The starting design is a 74-residue helical minibinder that rests its first two helices against the target, a SnoaL-like domain-containing protein from Alphaproteobacteria. All structures and binding effects described here are predictions from modelled interfaces, and none was measured.

Target: MTPAKKISLHNRIPGLFKDAERRQDRKSNKYGDVPLMSNLQKLVTAYFKGVDDQDIDLILGTLDEDCVFAVETHGVRLGGHAEITGMFERLWADHISVLHDRFHFVDADNGRDIAVRFHVTNTLHDGSLVHKSNCNFFTVNNGKFDSVRVYMSGENTLRNDPDQTTSAG

Starting design: SPEEKLRAIDENREKLSADQLAHVLHIFRRKLAKGGDPESREKLALAVTYLEEVIEEKIAEEERRRRRGGGRRR

Modelled complex:
């Protein structure tokens, strides 16, 4: 039978995985640690690091409690931490992993608005990859985002409410 | 669910790179470190062990290919 249904403890080999861990750690340093980034760019980077790491606490730490989250290309509207958390949990349940990179930032002169375009790689449960070219607009209030607006290519991966689609909720 | 992701990984491991698997391992290790009920922690610990094994196999394969392919291309 497959190793997954067995999931055996006999395969633990200390130390061998250090190379894989170092490779991931090296790539993770691109999040929020780049010198000369603006404060808005750092906050956006922390948000996306949270998404890629599936770290809801990091994400919510960047969002105002009443943050409006919209997927403008697909008519999704969410408000507040609870609804946004549910959306990210659905995103992570739908994929093996998601990765955001190739950020291009455009800071507004008002010091509150920032746009970013970027690439997305979604690894599906069948092992295939879906690539997207997306753009987000963020607005900061009191050091946290109170508005996130997403424009995504292709099919929507940021679903609103499972009750609307399947009555499963 | 960790079990669902492990099944997907096992069924599709030929398509997944060591970097992709290391990314998932990082995610699972982080969740395990956050704690949780004993059943959830046990499932995560088993998932981490499984991923470590698969990554080891991928790294060894990459090493074998690099030694042969890199030195013998003509």
């Amino acid at each position: 039978m497959t190793p997954a249904k067995k999931i055996s403890l006999h395969n633990r080999i200390p130390g061998l995985f250090k190379d894989a861990e170092r490779r991931q750690d090296r790539k993770s340093n691109k999040y929020g640690d780049v010198p000369l980034m603006s404060n808005l760019q750092k906050l956006v980077t922390a948000y996306f690091k949270g998404v890629d790491d599936q770290d809801i606490d990091l994400i919510l730490g960047t969002l105002d409690e009443d943050c409006v989250f919209a997927v403008e290309t697909h008519g999704v509207r969410l408000g507040g931490h609870a609804e946004i958390t549910g959306m990210f949990e659905r995103l992570w349940a739908d994929h093996i992993s998601v990765l955001h990179d190739r950020f291009h930032f455009v800071d507004a002169d008002n010091g509150r608005d920032i746009a970013v375009r970027f690439h997305v790689t979604n690894t599906l449960h069948d092992g295939s990859l879906v690539h997207k070219s997306n753009c987000n607009f963020f607005t900061v209030n009191n050091g946290k985002f109170d508005s996130v607006r997403v424009y995504m290519s292709g099919e929507n991966t940021l679903r609103n409410d499972p009750d609307q689609t399947t009555s499963a909720g | 669910s960790p079990e669902e992701k492990l099944r997907a990984i096992d069924e599709n491991r030929e398509k997944l790179s060591a970097d992709q698997l290391a990314h998932v391992l990082h995610i699972f290790r982080r969740k395990l470190a956050k704690g949780g009920d004993p059943e959830s922690r046990e499932k995560l610990a088993l998932a981490v062990t499984y991923l470590e094994e698969v990554i080891e196999e991928k790294i060894a394969e990459e090493e074998r290919r690099r030694r042969r392919g890199g030195g013998r291309r003509r």

Binder helix 1 lies against target I96 and the H125–G127 loop, with hydrogen bonds to the target backbone from K5, N12 and K15. Binder helix 2 runs from target T123 to an acidic stretch containing D52, D53, D55 and D57. Each candidate alters the running best, initially this design, and is compared with it. Replacements are always in the binder.

Problem. Binder R30 forms a salt bridge with target D55, while L25 and E53 have no lasting target contacts. What does L25→K/R30→Y/E53→M do?

Solution. The combination is predicted to be harmful and is dropped. In a shifted pose, Y30 lies against target D53 and D55 and hydrogen-bonds to D55, while K25 and M53 make no steady contact. The cost cannot be assigned to any one replacement.

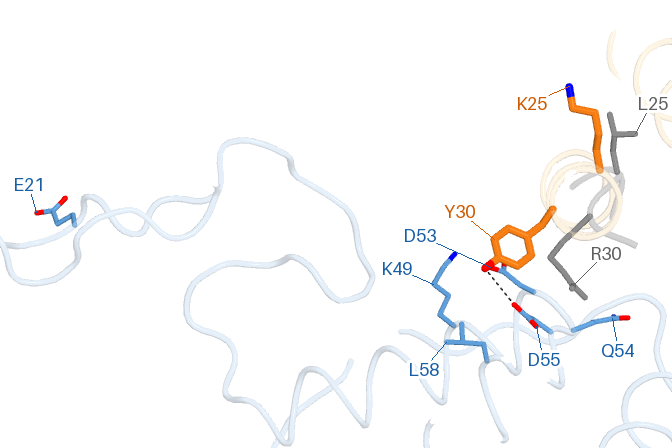
R30→Y and L25→K near target D53, Q54 and D55, with old side chains gray, new ones orange and target residues blue. Each close-up shows one of several predicted models, with close polar atoms joined by dashes; the description keeps to bonds found in a majority of the models.

Problem. R30→E reverses the charge of the binder's salt-bridge partner for target D55. How does it fare?

Solution. It is predicted to be harmless, though without a gain the running best stays. The binder shifts, and E30 has no steady contact. The salt bridge appears dispensable, perhaps because exposed charges are nearly as content in water.

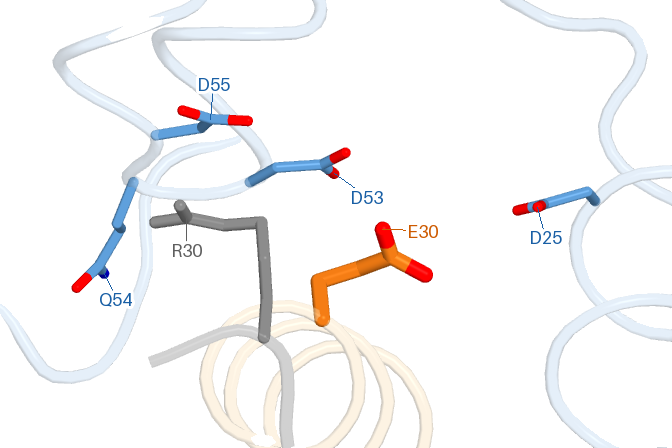
R30→E with target D53, Q54 and D55.

Problem. Binder R29, A45 and E56 all lack steady contact with the target. What follows from R29→M/A45→L/E56→N?

Solution. The prediction is that this set is harmful, so it is discarded. The pose moves and N56 grazes target R12, but M29 and L45 gain no partners. These contacts do not explain the loss.

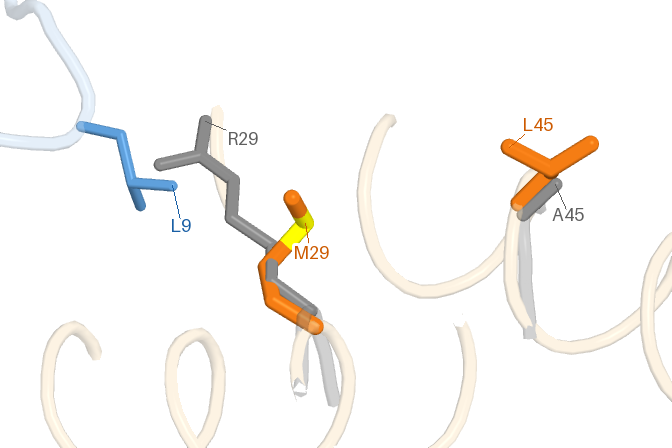
R29→M and A45→L with target L9, the old binder overlaid on the new pose.

Problem. Binder H23 rests against target D52 and hydrogen-bonds to its backbone. What is the effect of H23→A?

Solution. This replacement is predicted to be very harmful and is not kept. The binder moves, leaving A23 only brushing target S97. A methyl group can neither make the hydrogen bond nor fill the ring's space, and both losses probably matter.

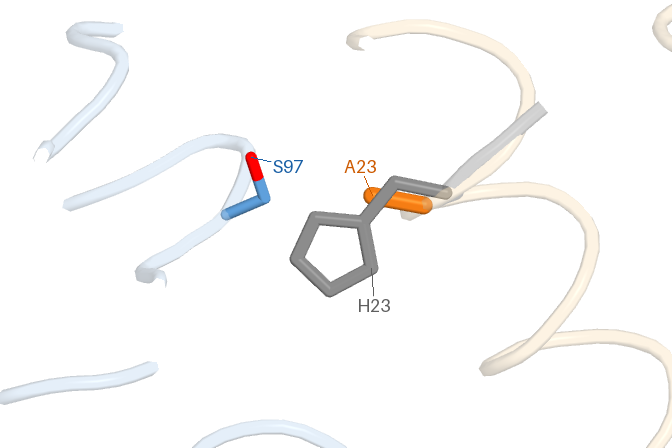
H23→A with target S97, the old binder overlaid on the new pose.

Problem. Binder N12 hydrogen-bonds to the backbone of target H125 and sits against D126 and G127. How does N12→K compare?

Solution. Lysine is predicted to be harmful, and asparagine stays. K12 retains only the contact with target D126, and small gains elsewhere in the shifted pose do not compensate. A long, charged side chain may fit this loop poorly, even with an aspartate nearby.

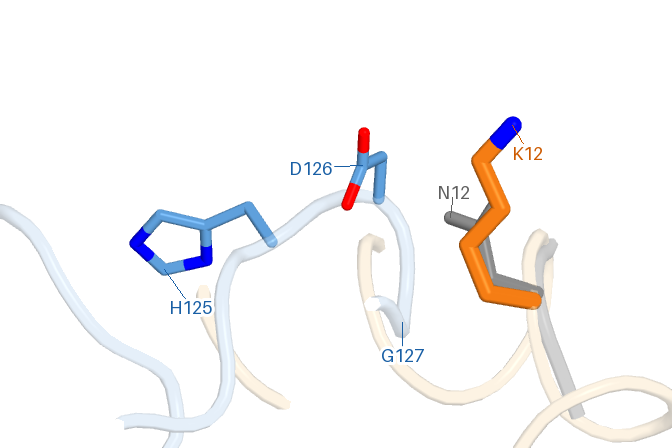
N12→K with target H125, D126 and G127, the old binder overlaid on the new pose.

Problem. Binder L16 touches target I96, Q20 hydrogen-bonds to target T123, and Y50 has no steady partner. What happens with L16→V/Q20→Y/Y50→F?

Solution. Predicted to be severely harmful, the candidate is set aside. It yields no reliable binding arrangement, so its contacts cannot be read. Shortening the leucine or crowding the glutamine's site could be responsible, but neither is tested alone.

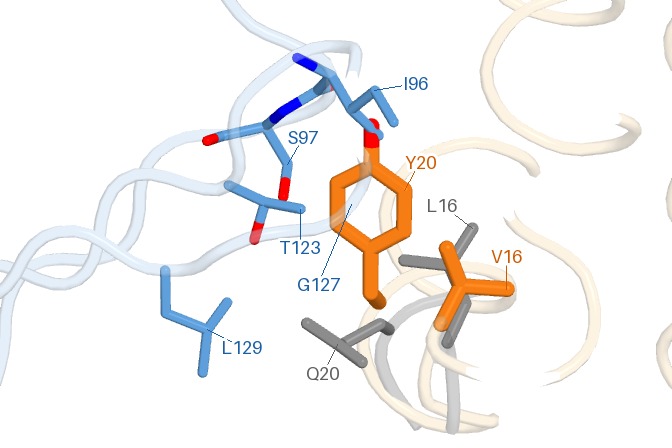
Q20→Y and L16→V near target I96, T123 and L129, with the candidate overlaid on the earlier pose.

Problem. Binder E4, early in helix 1, makes no lasting target contact. What does E4→R bring?

Solution. It is predicted to be helpful and enters the running best. The pose adjusts, and R4 lightly touches target A93 and H125. Such faint contacts explain little, although removing a negative charge may suit a site rich in aspartates.

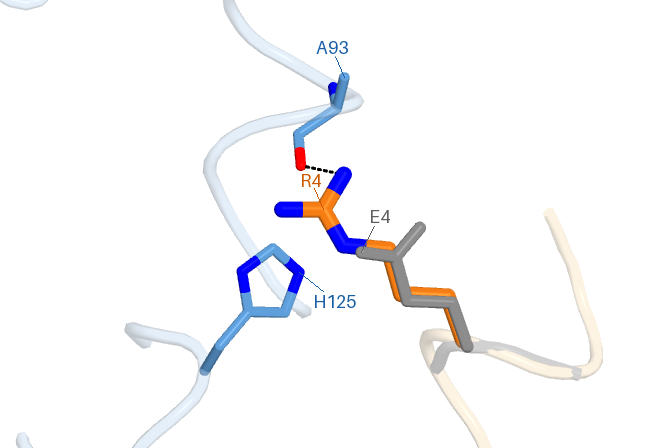
E4→R with target A93 and H125, the old binder overlaid on the new pose.

Problem. N12→L exchanges the binder amide that hydrogen-bonds to target H125 for a hydrocarbon of similar size. What results?

Solution. The exchange comes out as harmless in the prediction, but is not adopted. L12 lies against target T123 and G127, and binder E11 and K15 gain contacts around G127 and L129. Meanwhile, binder K5 loses both backbone hydrogen bonds and A8 leaves target I96. The gains and losses seem to cancel.

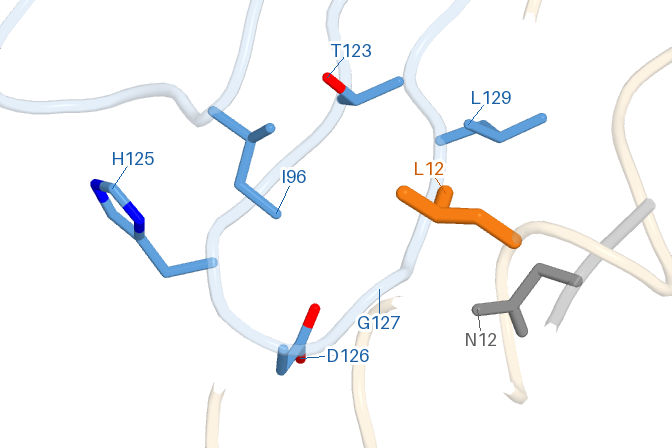
N12→L with target T123, H125, D126 and G127.

Problem. Binder A8 sits against target I96 and H125. What comes of A8→L?

Solution. The larger residue is predicted to be very harmful and is rejected. L8 touches H125 but no longer I96. As the pose shifts, binder N12 and K15 lose target G127, and K15 loses its hydrogen bond to the D126 backbone, despite some new contacts nearby. Leucine is probably too bulky for this close approach.

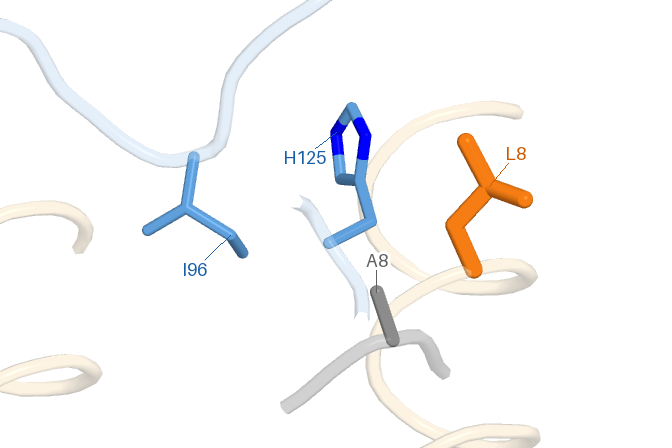
A8→L with target I96 and H125.

Problem. Binder R4 just reaches target A93 and H125. How does R4→Q affect the design?

Solution. Glutamine is predicted to be harmless, and R4 remains. Q4 has no steady contact, while the shifted binder gains a salt bridge from its D19 to target R23. That bridge may offset a loss, or the earlier benefit may have come mainly from removing glutamate.

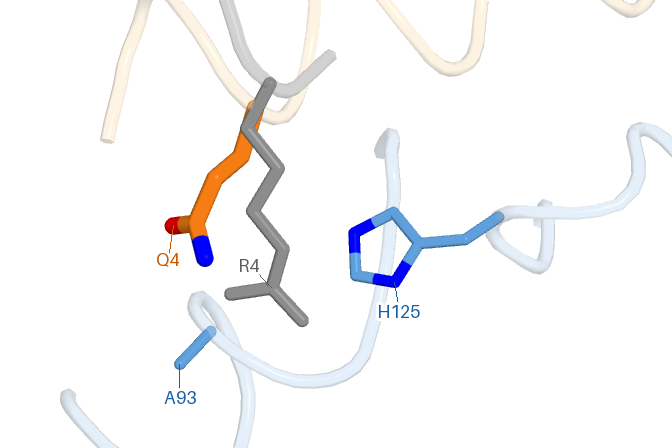
R4→Q with target A93 and H125.

Problem. In the running best, binder R30 lies against target D53 and D55, with a hydrogen bond to the D53 backbone and a salt bridge to D55. What does R30→V do?

Solution. Valine is predicted to be helpful and is carried forward. The pose shifts, and V30 still rests against both aspartates without either polar bond. A compact side chain may cover this surface with less loss of freedom than arginine, consistent with the salt bridge being dispensable.

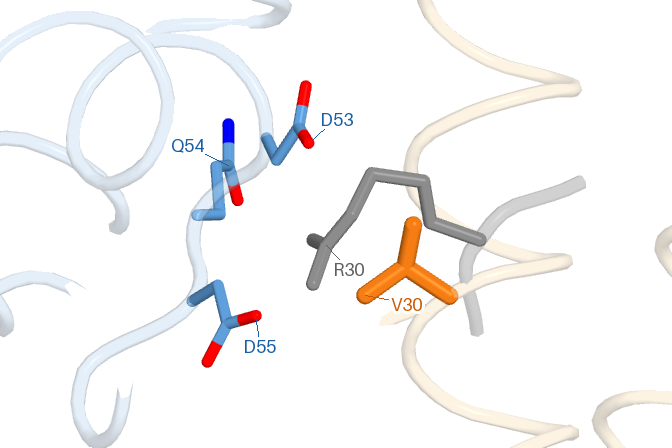
R30→V with target D53, Q54 and D55.

Problem. Binder H23 now touches target L99 while hydrogen-bonding to the D52 backbone. How does H23→Y fare?

Solution. The prediction marks it as strongly harmful, so histidine stays. Y23 keeps both interactions and adds target S97, but the binder moves: its Q20 loses the hydrogen bond to target T123, I27 loses D53, and V30 loses D55. The longer side chain probably displaces the rest of helix 2.

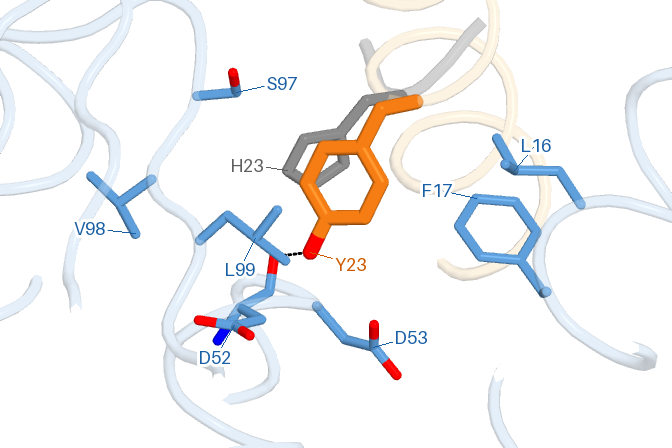
H23→Y with target D52, S97, V98 and L99.

Problem. Binder A8 touches target I96 and H125, I9 touches target I96, and I55 has no steady partner. What is the effect of A8→S/I9→V/I55→V?

Solution. Together they are predicted to be helpful, and all three join the running best. S8 keeps alanine's contacts and adds a hydrogen bond to target H125. V9 still meets I96, and V55 makes no steady contact. A small hydroxyl plausibly fits where leucine does not, but serine's share of the gain is not isolated.

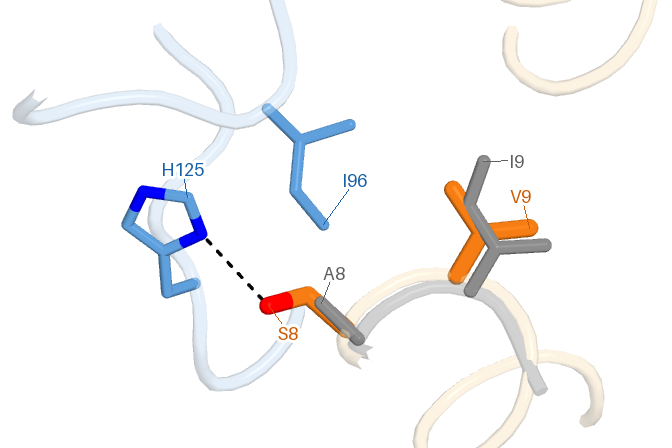
A8→S and I9→V with target I96 and H125.

Problem. Binder N12 holds the target's H125–G127 loop, R29 has no steady contact, and V30 rests on target D53 and D55. What follows from N12→T/R29→F/V30→R?

Solution. This candidate is predicted to be very harmful and is abandoned. No dependable pose emerges. Restoring arginine undoes an earlier gain, but previous designs dock with R30, so T12, F29 or the combination probably contributes.

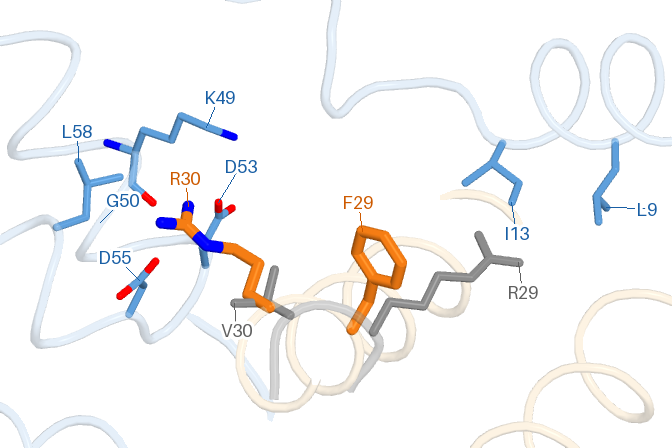
R29→F and V30→R near target K49, D53 and D55, with the candidate overlaid on the earlier pose.

Problem. Binder V30 covers part of target D53 and D55. What happens with V30→A?

Solution. Alanine is predicted to be harmful, and valine is retained. The pose shifts and A30 has no steady contact. Valine's advantage therefore seems to depend on reaching the two aspartates, beyond simply replacing arginine.

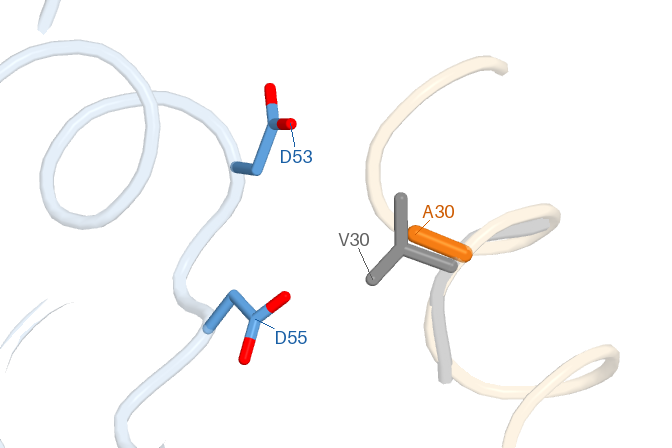
V30→A with target D53 and D55.

Problem. Binder V9 touches target I96, Q20 now only skims target T123 and L129, and H26 hydrogen-bonds to target D53. How does V9→M/Q20→T/H26→V compare?

Solution. The set is predicted to be severely harmful and goes no further. Its placement on the target is too uncertain to interpret. Valine cannot make H26's hydrogen bond, and both valine and threonine are weak helix formers, but the cause remains unresolved.

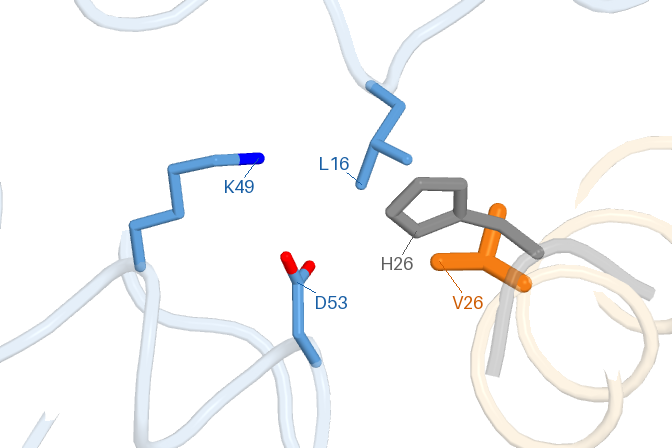
H26→V near target K49 and D53, with the candidate overlaid on the earlier pose.

Problem. Binder I27 rests against target D53 and Q54. What does I27→A do?

Solution. Trimming it is predicted to be very harmful, so isoleucine stays. A27 keeps Q54 but loses D53, and added contacts from binder H23 to target D52 and V98 do not make up for it. Even this polar surface appears to reward a hydrophobic side chain that fits it closely.

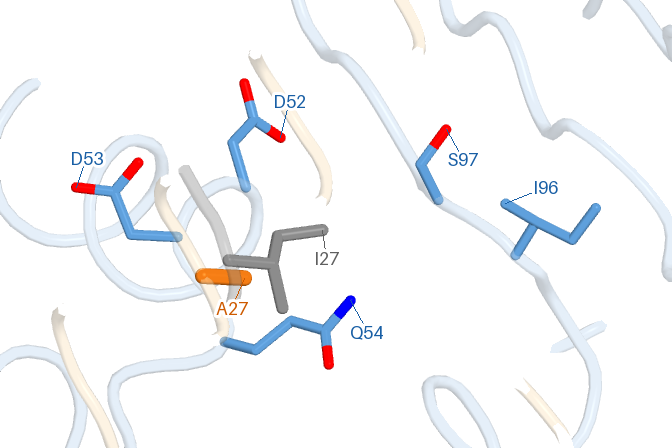
I27→A with target D52, D53 and Q54.

Problem. Binder H23 hydrogen-bonds to the backbone of target D52 and touches L99. What results from H23→N?

Solution. Asparagine is predicted to be harmful and is not taken up. N23 loses both interactions and only grazes target S97 and V98. In the shifted pose, binder I27 gains target S97 while V30 loses D55. Alongside alanine and tyrosine, this suggests that the site needs histidine's particular size and hydrogen-bond geometry.

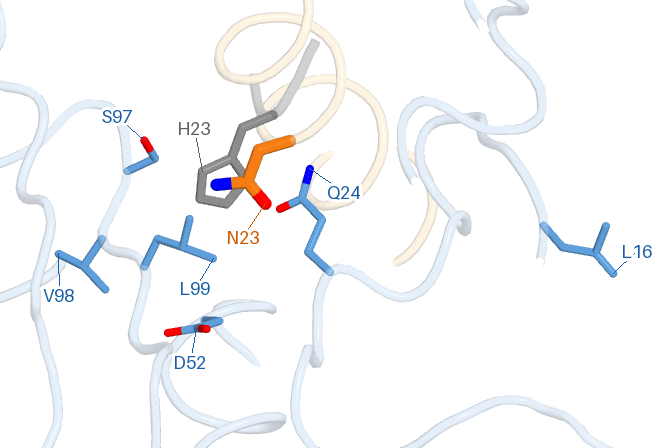
H23→N with target D52, S97, V98 and L99.

The best design overall carries E4→R/A8→S/I9→V/R30→V/I55→V. It is predicted to bind much better than the starting design, with a confidently modelled interface.

Final design: SPERKLRSVDENREKLSADQLAHVLHIFRVKLAKGGDPESREKLALAVTYLEEVVEEKIAEEERRRRRGGGRRR

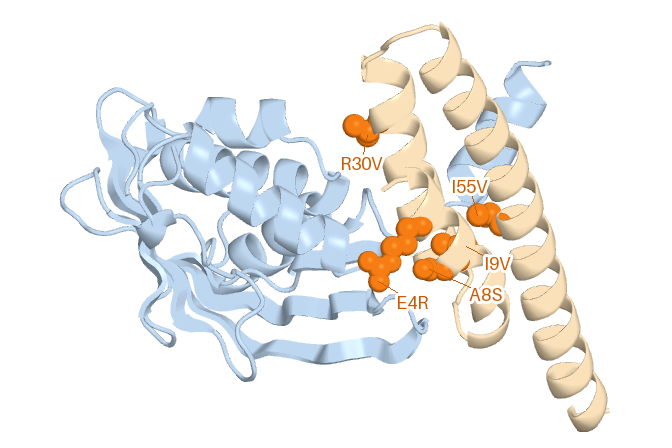
The final complex, with the target pale blue, the binder pale orange and side chains that differ from the start as orange spheres.

On binder helix 1, the predictions favor a close fit against target I96 and the H125–G127 loop. Position 8 should be small, with serine offering a hydrogen bond to H125, and position 9 supplies a branched hydrophobic contact to I96. Asparagine or leucine serves at position 12, while lysine does less well. Arginine at position 4 is favored over glutamate, though glutamine does about as well. Binder K5 and K15 hydrogen-bond to the target backbone but are never varied.

On binder helix 2, the predictions favor histidine at 23, reaching the target's D52 backbone and L99, isoleucine at 27 against D53 and Q54, and valine at 30 against D53 and D55. Binder H26 and K34 add polar bonds to this acidic stretch, although their individual value is untested. The changes to avoid are bulk at position 8, a smaller or larger residue at 23, and alanine at 27 or 30. Across these modelled interfaces, close fit appears to count for more than pairing every target aspartate with a positive charge.